# Side-chain preferences at the interface between a nanobody and a DUF3223 protein

The starting design was a 120-residue nanobody (VHH), modelled against a helical face and adjoining loops of a bacterial DUF3223 domain-containing protein. All structures and binding effects described here are computational predictions, not experimental findings.

Target sequence: MPAKPVEIGSLSFARKGDANDFFRDMLYKYELGDKVTSKDAEILTHLMHMHPEATEKIGPGIESFSVRTADYGTRCFWVNRVDGTTEKFSFRACY

Starting design: EVQLVESGGGLVQPGGSLRLSCTTSTSIARIGAMGWYRQAPGKQRELVASIFRSGEIFYADSMKGRFTISRDNARNTVFLEMNNLTTEDTAVYYCNAWLRGGDDRFGFYWGQGTQVTVSS

Modelled complex:
Amino acid sequence: MPAKPVEIGSLSFARKGDANDFFRDMLYKYELGDKVTSKDAEILTHLMHMHPEATEKIGPGIESFSVRTADYGTRCFWVNRVDGTTEKFSFRACY
Amino acid sequence: EVQLVESGGGLVQPGGSLRLSCTTSTSIARIGAMGWYRQAPGKQRELVASIFRSGEIFYADSMKGRFTISRDNARNTVFLEMNNLTTEDTAVYYCNAWLRGGDDRFGFYWGQGTQVTVSS
Repeated sequence: MPAKPVEIGSLSFARKGDANDFFRDMLYKYELGDKVTSKDAEILTHLMHMHPEATEKIGPGIESFSVRTADYGTRCFWVNRVDGTTEKFSFRACY
Repeated sequence: EVQLVESGGGLVQPGGSLRLSCTTSTSIARIGAMGWYRQAPGKQRELVASIFRSGEIFYADSMKGRFTISRDNARNTVFLEMNNLTTEDTAVYYCNAWLRGGDDRFGFYWGQGTQVTVSS
């Protein structure tokens, strides 16, 4: 089947690979433990709502996002929730 | 300094309907999304539905088919129409909005909530 565009908020990518490159680049411009900028947080908020487990990941509400390690030491986005809890999510799972 | 004012809560019998409204003090153009969360007694607050600036809508899986979110841009108002209510829908319903990024005022904003009670 032909590649389908990926739409995330105002962003549009011709195919999944382009979106993967974009979010990998976003992820690696931060140091571990960094809170993402307001502009990136807006993009990640759109992305988070596309996750198949969005309801569970968002929980009581999004406060911010951070870059931290995940399983096996990989770099990952984390949602920081309004109740002080956190949860990791894979950007690849969102599209 | 965004204000969100919910209305339309109340007492309703099982099987009944309610329509919630949320009006924002800021221009809808500055809002990336608005939506509804709820918190039942003894439970964690949970997402119900969101409507994005684009018009795209998200519903939590358990709400599909019974709840409808909609928006009136001219009135800066978002609605939640709730049908076929059960006692498990009893909760405080909170309006939520997020401002679009691009300055230090980006953030997620909450109303004070409106009580919905479903009781036989």

Residues are numbered sequentially along each chain, without an antibody numbering scheme. The binder's CDR3 lay along target Ser38 to His46 and reached Ile62 and Glu63, while CDR2 covered target His46, His49 and Ala54. Framework residues Tyr37, Gln44, Arg45 and Trp110 gathered around the target loop containing Pro60 and Gly61. Each trial edited the best design so far, termed the template, and was compared with it.

## The CDRs along the helical face

The first trial made G32Y in CDR1, where glycine had no steady target contact. Predicted recognition of the target was about equal to the template's, and the edit was not retained. Tyr32 lay against target Glu42 and His46 and hydrogen-bonded to the Glu42 backbone, while binder Ser50 and Glu56 bonded to target His49 and His46, respectively. Binder Trp110 lost target Gly61, perhaps offsetting these gains.

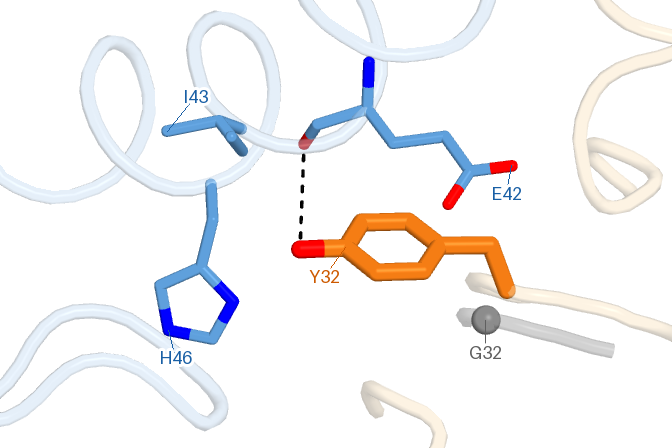
G32Y beside target Glu42, Ile43 and His46, with the old side chain gray, the new one orange and target residues blue. These views use one predicted model apiece and draw its polar contacts as dashes; only those that persist from model to model count as bonds in the text.

F106P replaced a CDR3 ring that rested on target Ser38, Ala41 and Glu42. This was a predicted loss for binding. The variant could not be placed reliably; proline probably both removed contact surface and constrained the loop.

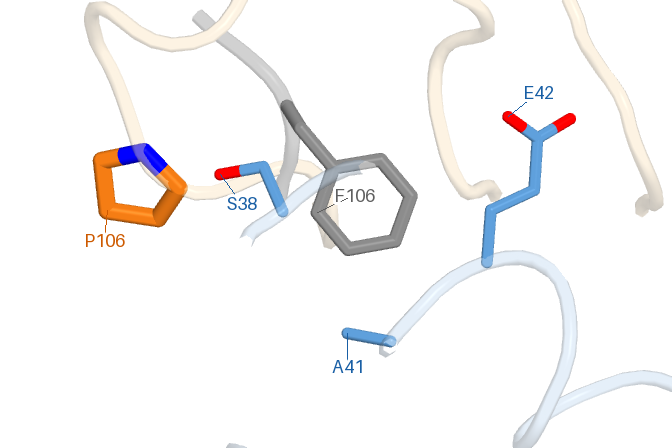
F106P laid onto the template's pose, near target Ser38, Ala41 and Glu42.

G101K altered a CDR3 glycine whose backbone hydrogen-bonded to target Glu42. The modelled binder underperformed the template. Its position was uncertain, but the loop may have needed glycine's flexibility more than another positive charge near the glutamate.

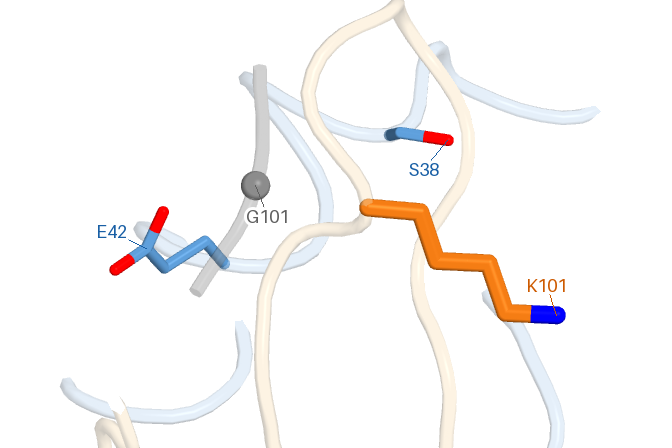
G101K laid onto the template's pose, near target Ser38 and Glu42.

F108I changed the CDR3 residue lying against target Thr45, Ile62 and Glu63. The edit was expected to weaken binding. No dependable arrangement emerged, though a branched side chain plausibly covered this patch less well than a flat ring.

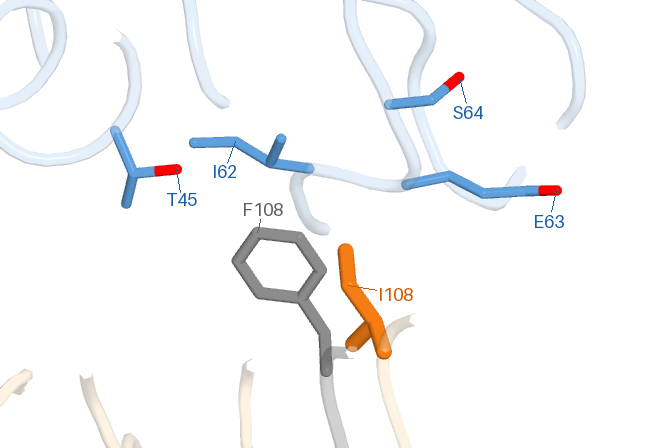
F108I with target Thr45, Ile62, Glu63 and Ser64.

F58I made the same substitution in CDR2, where phenylalanine touched target His49 and Ala54. Put simply, the binder was predicted to stick less tightly. The new contacts were unresolved, but isoleucine may have been a poorer partner for the flat histidine ring.

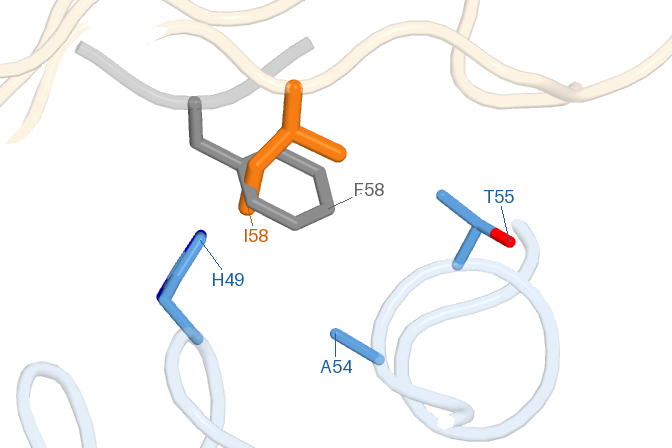
F58I with target His49, Ala54 and Thr55.

F52I/R100K changed both a CDR2 ring resting on target His46 and His49 and a CDR3 arginine that formed a salt bridge with target Glu42. The predicted effect was much weaker binding. No reliable complex was obtained, and the loss could not be assigned to either edit alone.

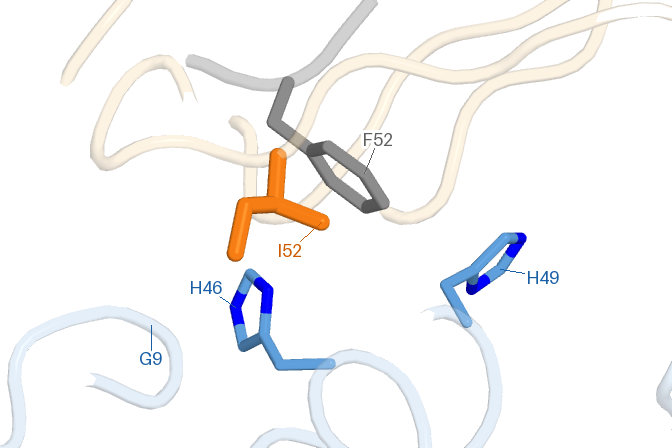
F52I with target Gly9, His46 and His49.

A33L enlarged a CDR1 alanine that had no steady target contact. In this variant, predicted recognition improved, and it became the template. Leu33 only grazed target Thr45 and His49, while binder Gly101 and Phe106 lost their contacts with target Glu42, and binder Trp110 left target Gly61. These contacts did not explain the gain; leucine may have supported the neighbouring loops.

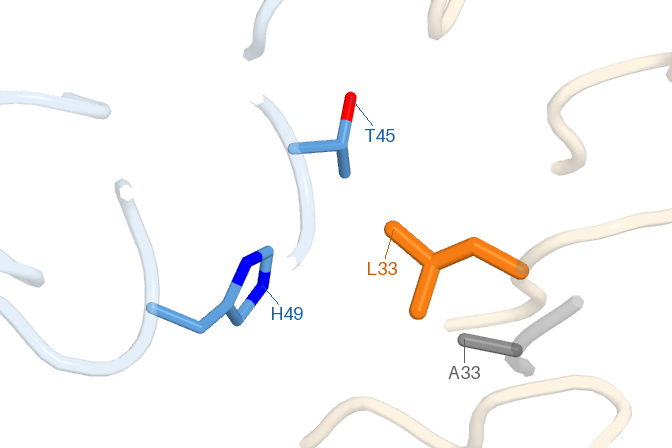
A33L with target Thr45 and His49.

## The histidine patch and the edge of CDR3

F58Q put a polar amide in place of the CDR2 ring touching target His49 and Ala54. It amounted to a large computed loss for binding. The variant had no trustworthy placement, and a flexible, polar chain probably could not reproduce the ring's packing.

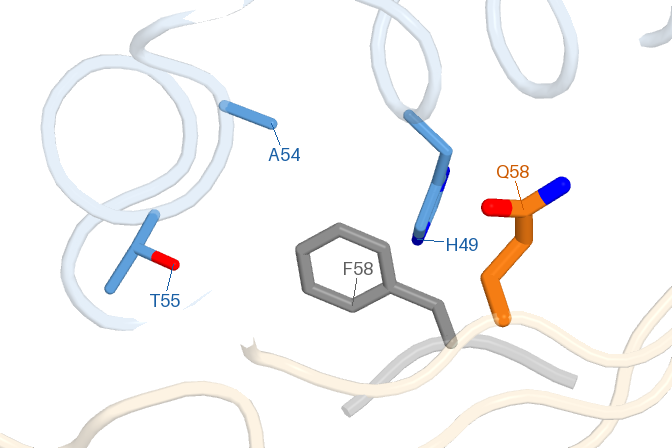
F58Q with target His49, Ala54 and Thr55.

F58R replaced the same ring with a long, positively charged side chain. The binder was predicted to underperform the template. Arg58 met target Met50 instead of His49 and Ala54. Binder Arg45 gained a hydrogen bond to the backbone of target Pro60, and binder Trp110 regained target Gly61, but these apparently did not compensate for the vacated patch.

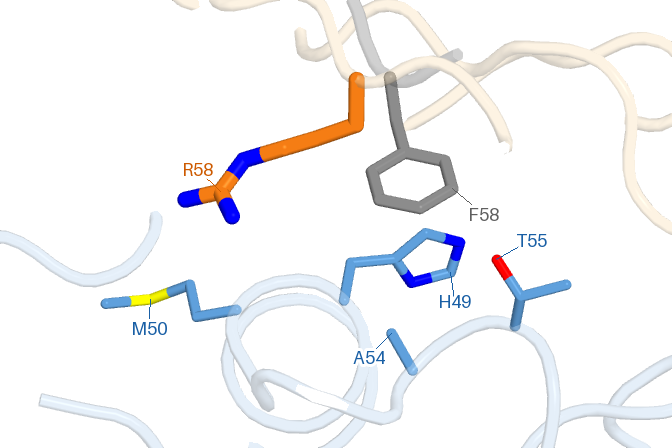
F58R with target His49, Met50, Ala54 and Thr55.

R105S shortened a CDR3 arginine with no steady target contact. The edit was expected to leave binding about the same and was not kept. Serine also found no partner, suggesting that this side chain contributed little to the interface.

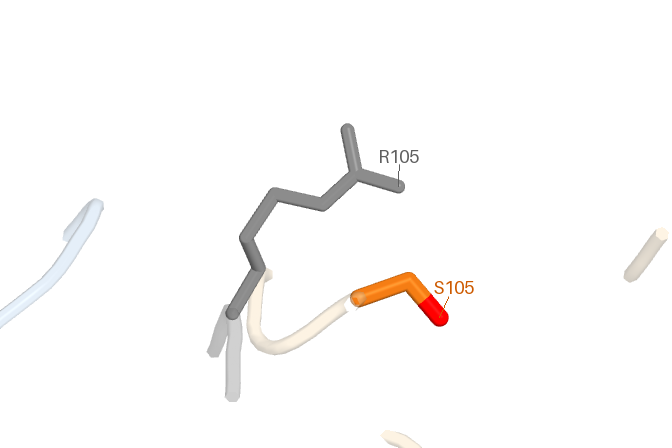
R105S, with the template laid onto the variant's pose and no target residue close enough to draw.

F52T replaced the CDR2 ring that now contacted target Thr45, His46 and His49. The binder was predicted to stick far less tightly. Its placement was unresolved, but threonine was probably too small to span the two histidines.

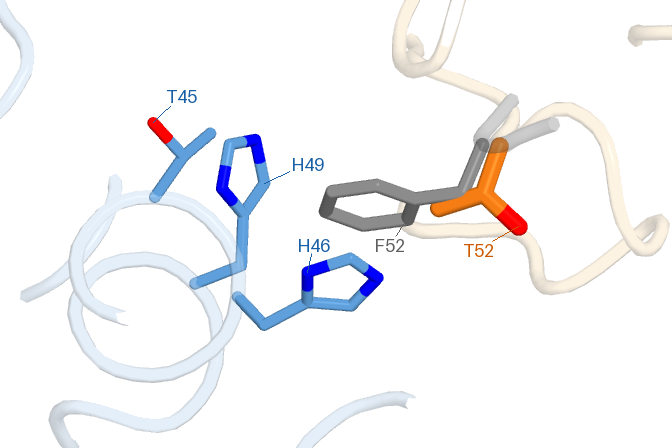
F52T laid onto the template's pose, near target Thr45, His46 and His49.

## CDR1 and the two sides of CDR3

G32Y/W98F changed the CDR1 glycine, still without a steady contact, and the CDR3 tryptophan, which now lay against target Glu42. The predicted effect was stronger binding, and both edits entered the template. Tyr32 touched target Glu42, and Phe98 touched target Ala41 and Glu42. Binder Glu56 gained a hydrogen bond to target His46, and binder Arg100 and Trp110 met target Ser38 and Gly61, respectively. The smaller ring may have helped accommodate the tyrosine, but neither edit was tested alone on this template, so the credit belonged to the pair.

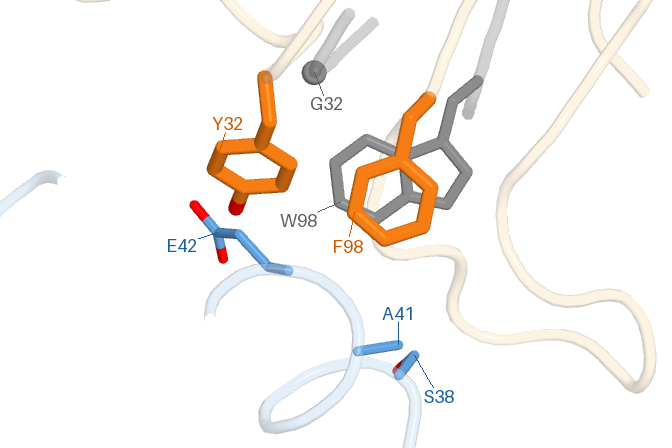
G32Y/W98F with target Ser38, Ala41 and Glu42.

F108H placed a smaller, polar ring where CDR3 met target Ile62 and Glu63. Computed recognition was poorer than in the template. His108 touched target Ile62 and Val82 and hydrogen-bonded to the Ile62 backbone. Binder Tyr32 gained a bond to the backbone of target Glu42, while binder Trp110 lost target Val82. As with isoleucine, the result suggested a preference for phenylalanine's broad nonpolar face, which added hydrogen bonds did not replace.

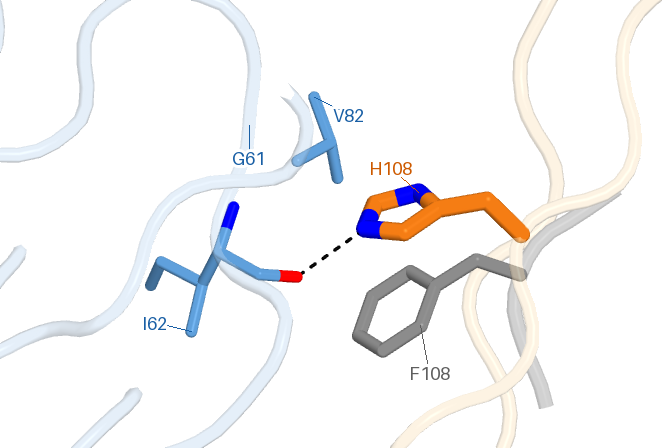
F108H near target Gly61, Ile62 and Val82, with the template laid onto the variant's pose.

L99R introduced a charge at a CDR3 position without steady target contact. The binder was predicted to gain from it, and the edit was carried forward. Arg99 made no steady contact either, so direct interactions offered no explanation; an effect on loop shape or electrostatics was possible.

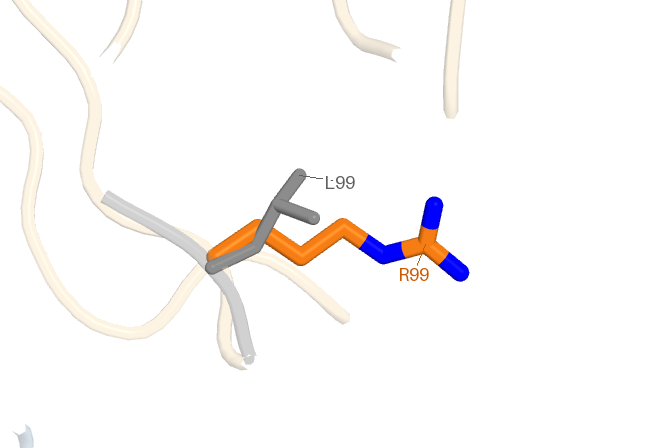
L99R, with no target residue close enough to draw.

Y32K replaced the CDR1 tyrosine, which by then rested on target Glu42 and His46 and hydrogen-bonded to the latter. The modelled variant underperformed the template. Lys32 lay against target Glu42 and formed a salt bridge with it, and binder Phe106 reached target Lys35. The new charge pair seemingly did not repay the lost interactions with target His46.

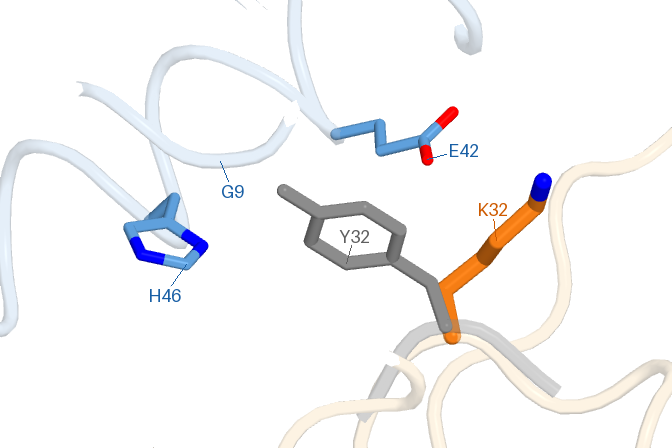
Y32K with target Gly9, Glu42 and His46.

R105D reversed the charge of a CDR3 residue whose backbone now hydrogen-bonded to target Ser38. Binding was expected to be little different, and the template stood. Asp105 only brushed that serine, but binder Asp103 formed a backbone hydrogen bond to it. Binder Phe58 and Arg100 gained target Thr55 and Glu42, respectively, while binder Phe98 lost target Ala41. Together with R105S, this suggested that charge mattered little here.

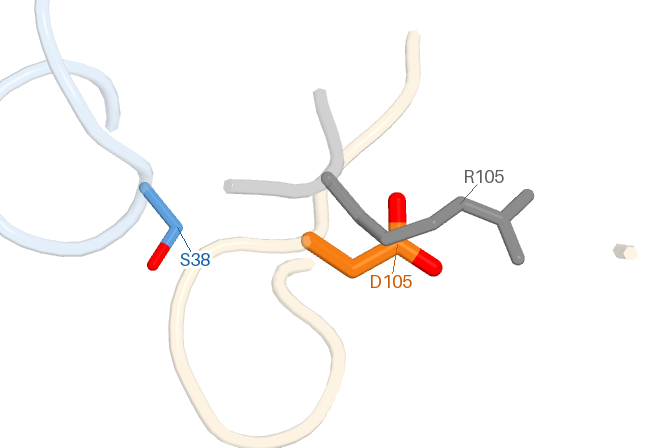
R105D with target Ser38.

## The CDR2 rings

F58L kept a hydrophobic side chain where phenylalanine met target His49 and Ala54. The binder was predicted to hold the target less tightly. Leu58 retained only the histidine contact. All four replacements at this position had fared worse, implying that the ring's shape and reach mattered beyond hydrophobicity alone.

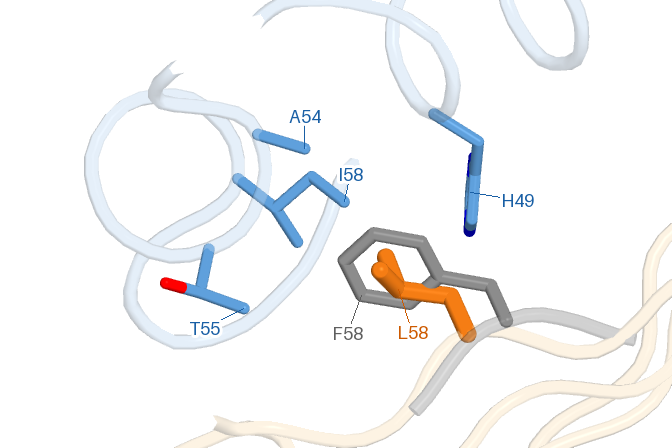
F58L with target His49, Ala54, Thr55 and Ile58.

F52H substituted an imidazole for the phenyl ring lying against target His46 and His49. The computed effect was much weaker binding. The variant could not be positioned with confidence, but alongside F52T it suggested that this site needed a large nonpolar surface.

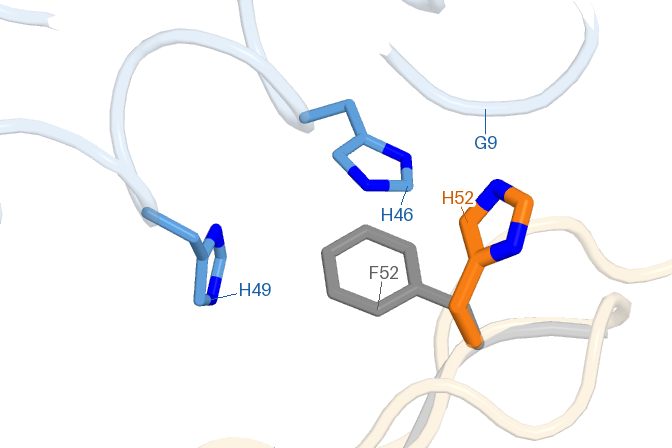
F52H laid onto the template's pose, near target Gly9, His46 and His49.

## The interface as a whole

The best design carried G32Y/A33L/W98F/L99R. It was predicted to bind far better than the starting design, and its interface was modelled with confidence.

Final design: EVQLVESGGGLVQPGGSLRLSCTTSTSIARIYLMGWYRQAPGKQRELVASIFRSGEIFYADSMKGRFTISRDNARNTVFLEMNNLTTEDTAVYYCNAFRRGGDDRFGFYWGQGTQVTVSS

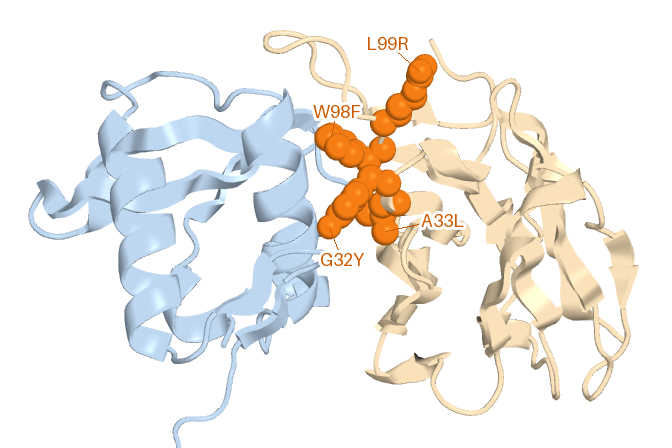
The final complex, with the target pale blue, the binder pale orange and the side chains that differ from the start as orange spheres.

The predictions favored a binder that covered the target's helical face with aromatic rings. In CDR2, Phe52 lay over target His46 and His49, and Phe58 over target His49 and Ala54. In CDR3, Phe106 met target Ser38, Ala41 and Ser64, and Phe108 met target Ile62 and Glu63. Binder Tyr32 and Phe98 were favored as a pair around target Glu42, and binder Leu33 and Arg99 helped for reasons the contacts did not reveal. Hydrogen bonds from binder Ser50 and Glu56 to the target histidines, and framework contacts around target Pro60 and Gly61, completed the site, although those binder positions were never varied.

The predictions argued against replacing any of the four original interface phenylalanines with the aliphatic, polar or charged residues tried, and against lysine at binder positions 32 and 101, whereas position 105 tolerated both serine and aspartate. Where an aromatic contact was traded for a new hydrogen bond or salt bridge, the models preferred the original ring.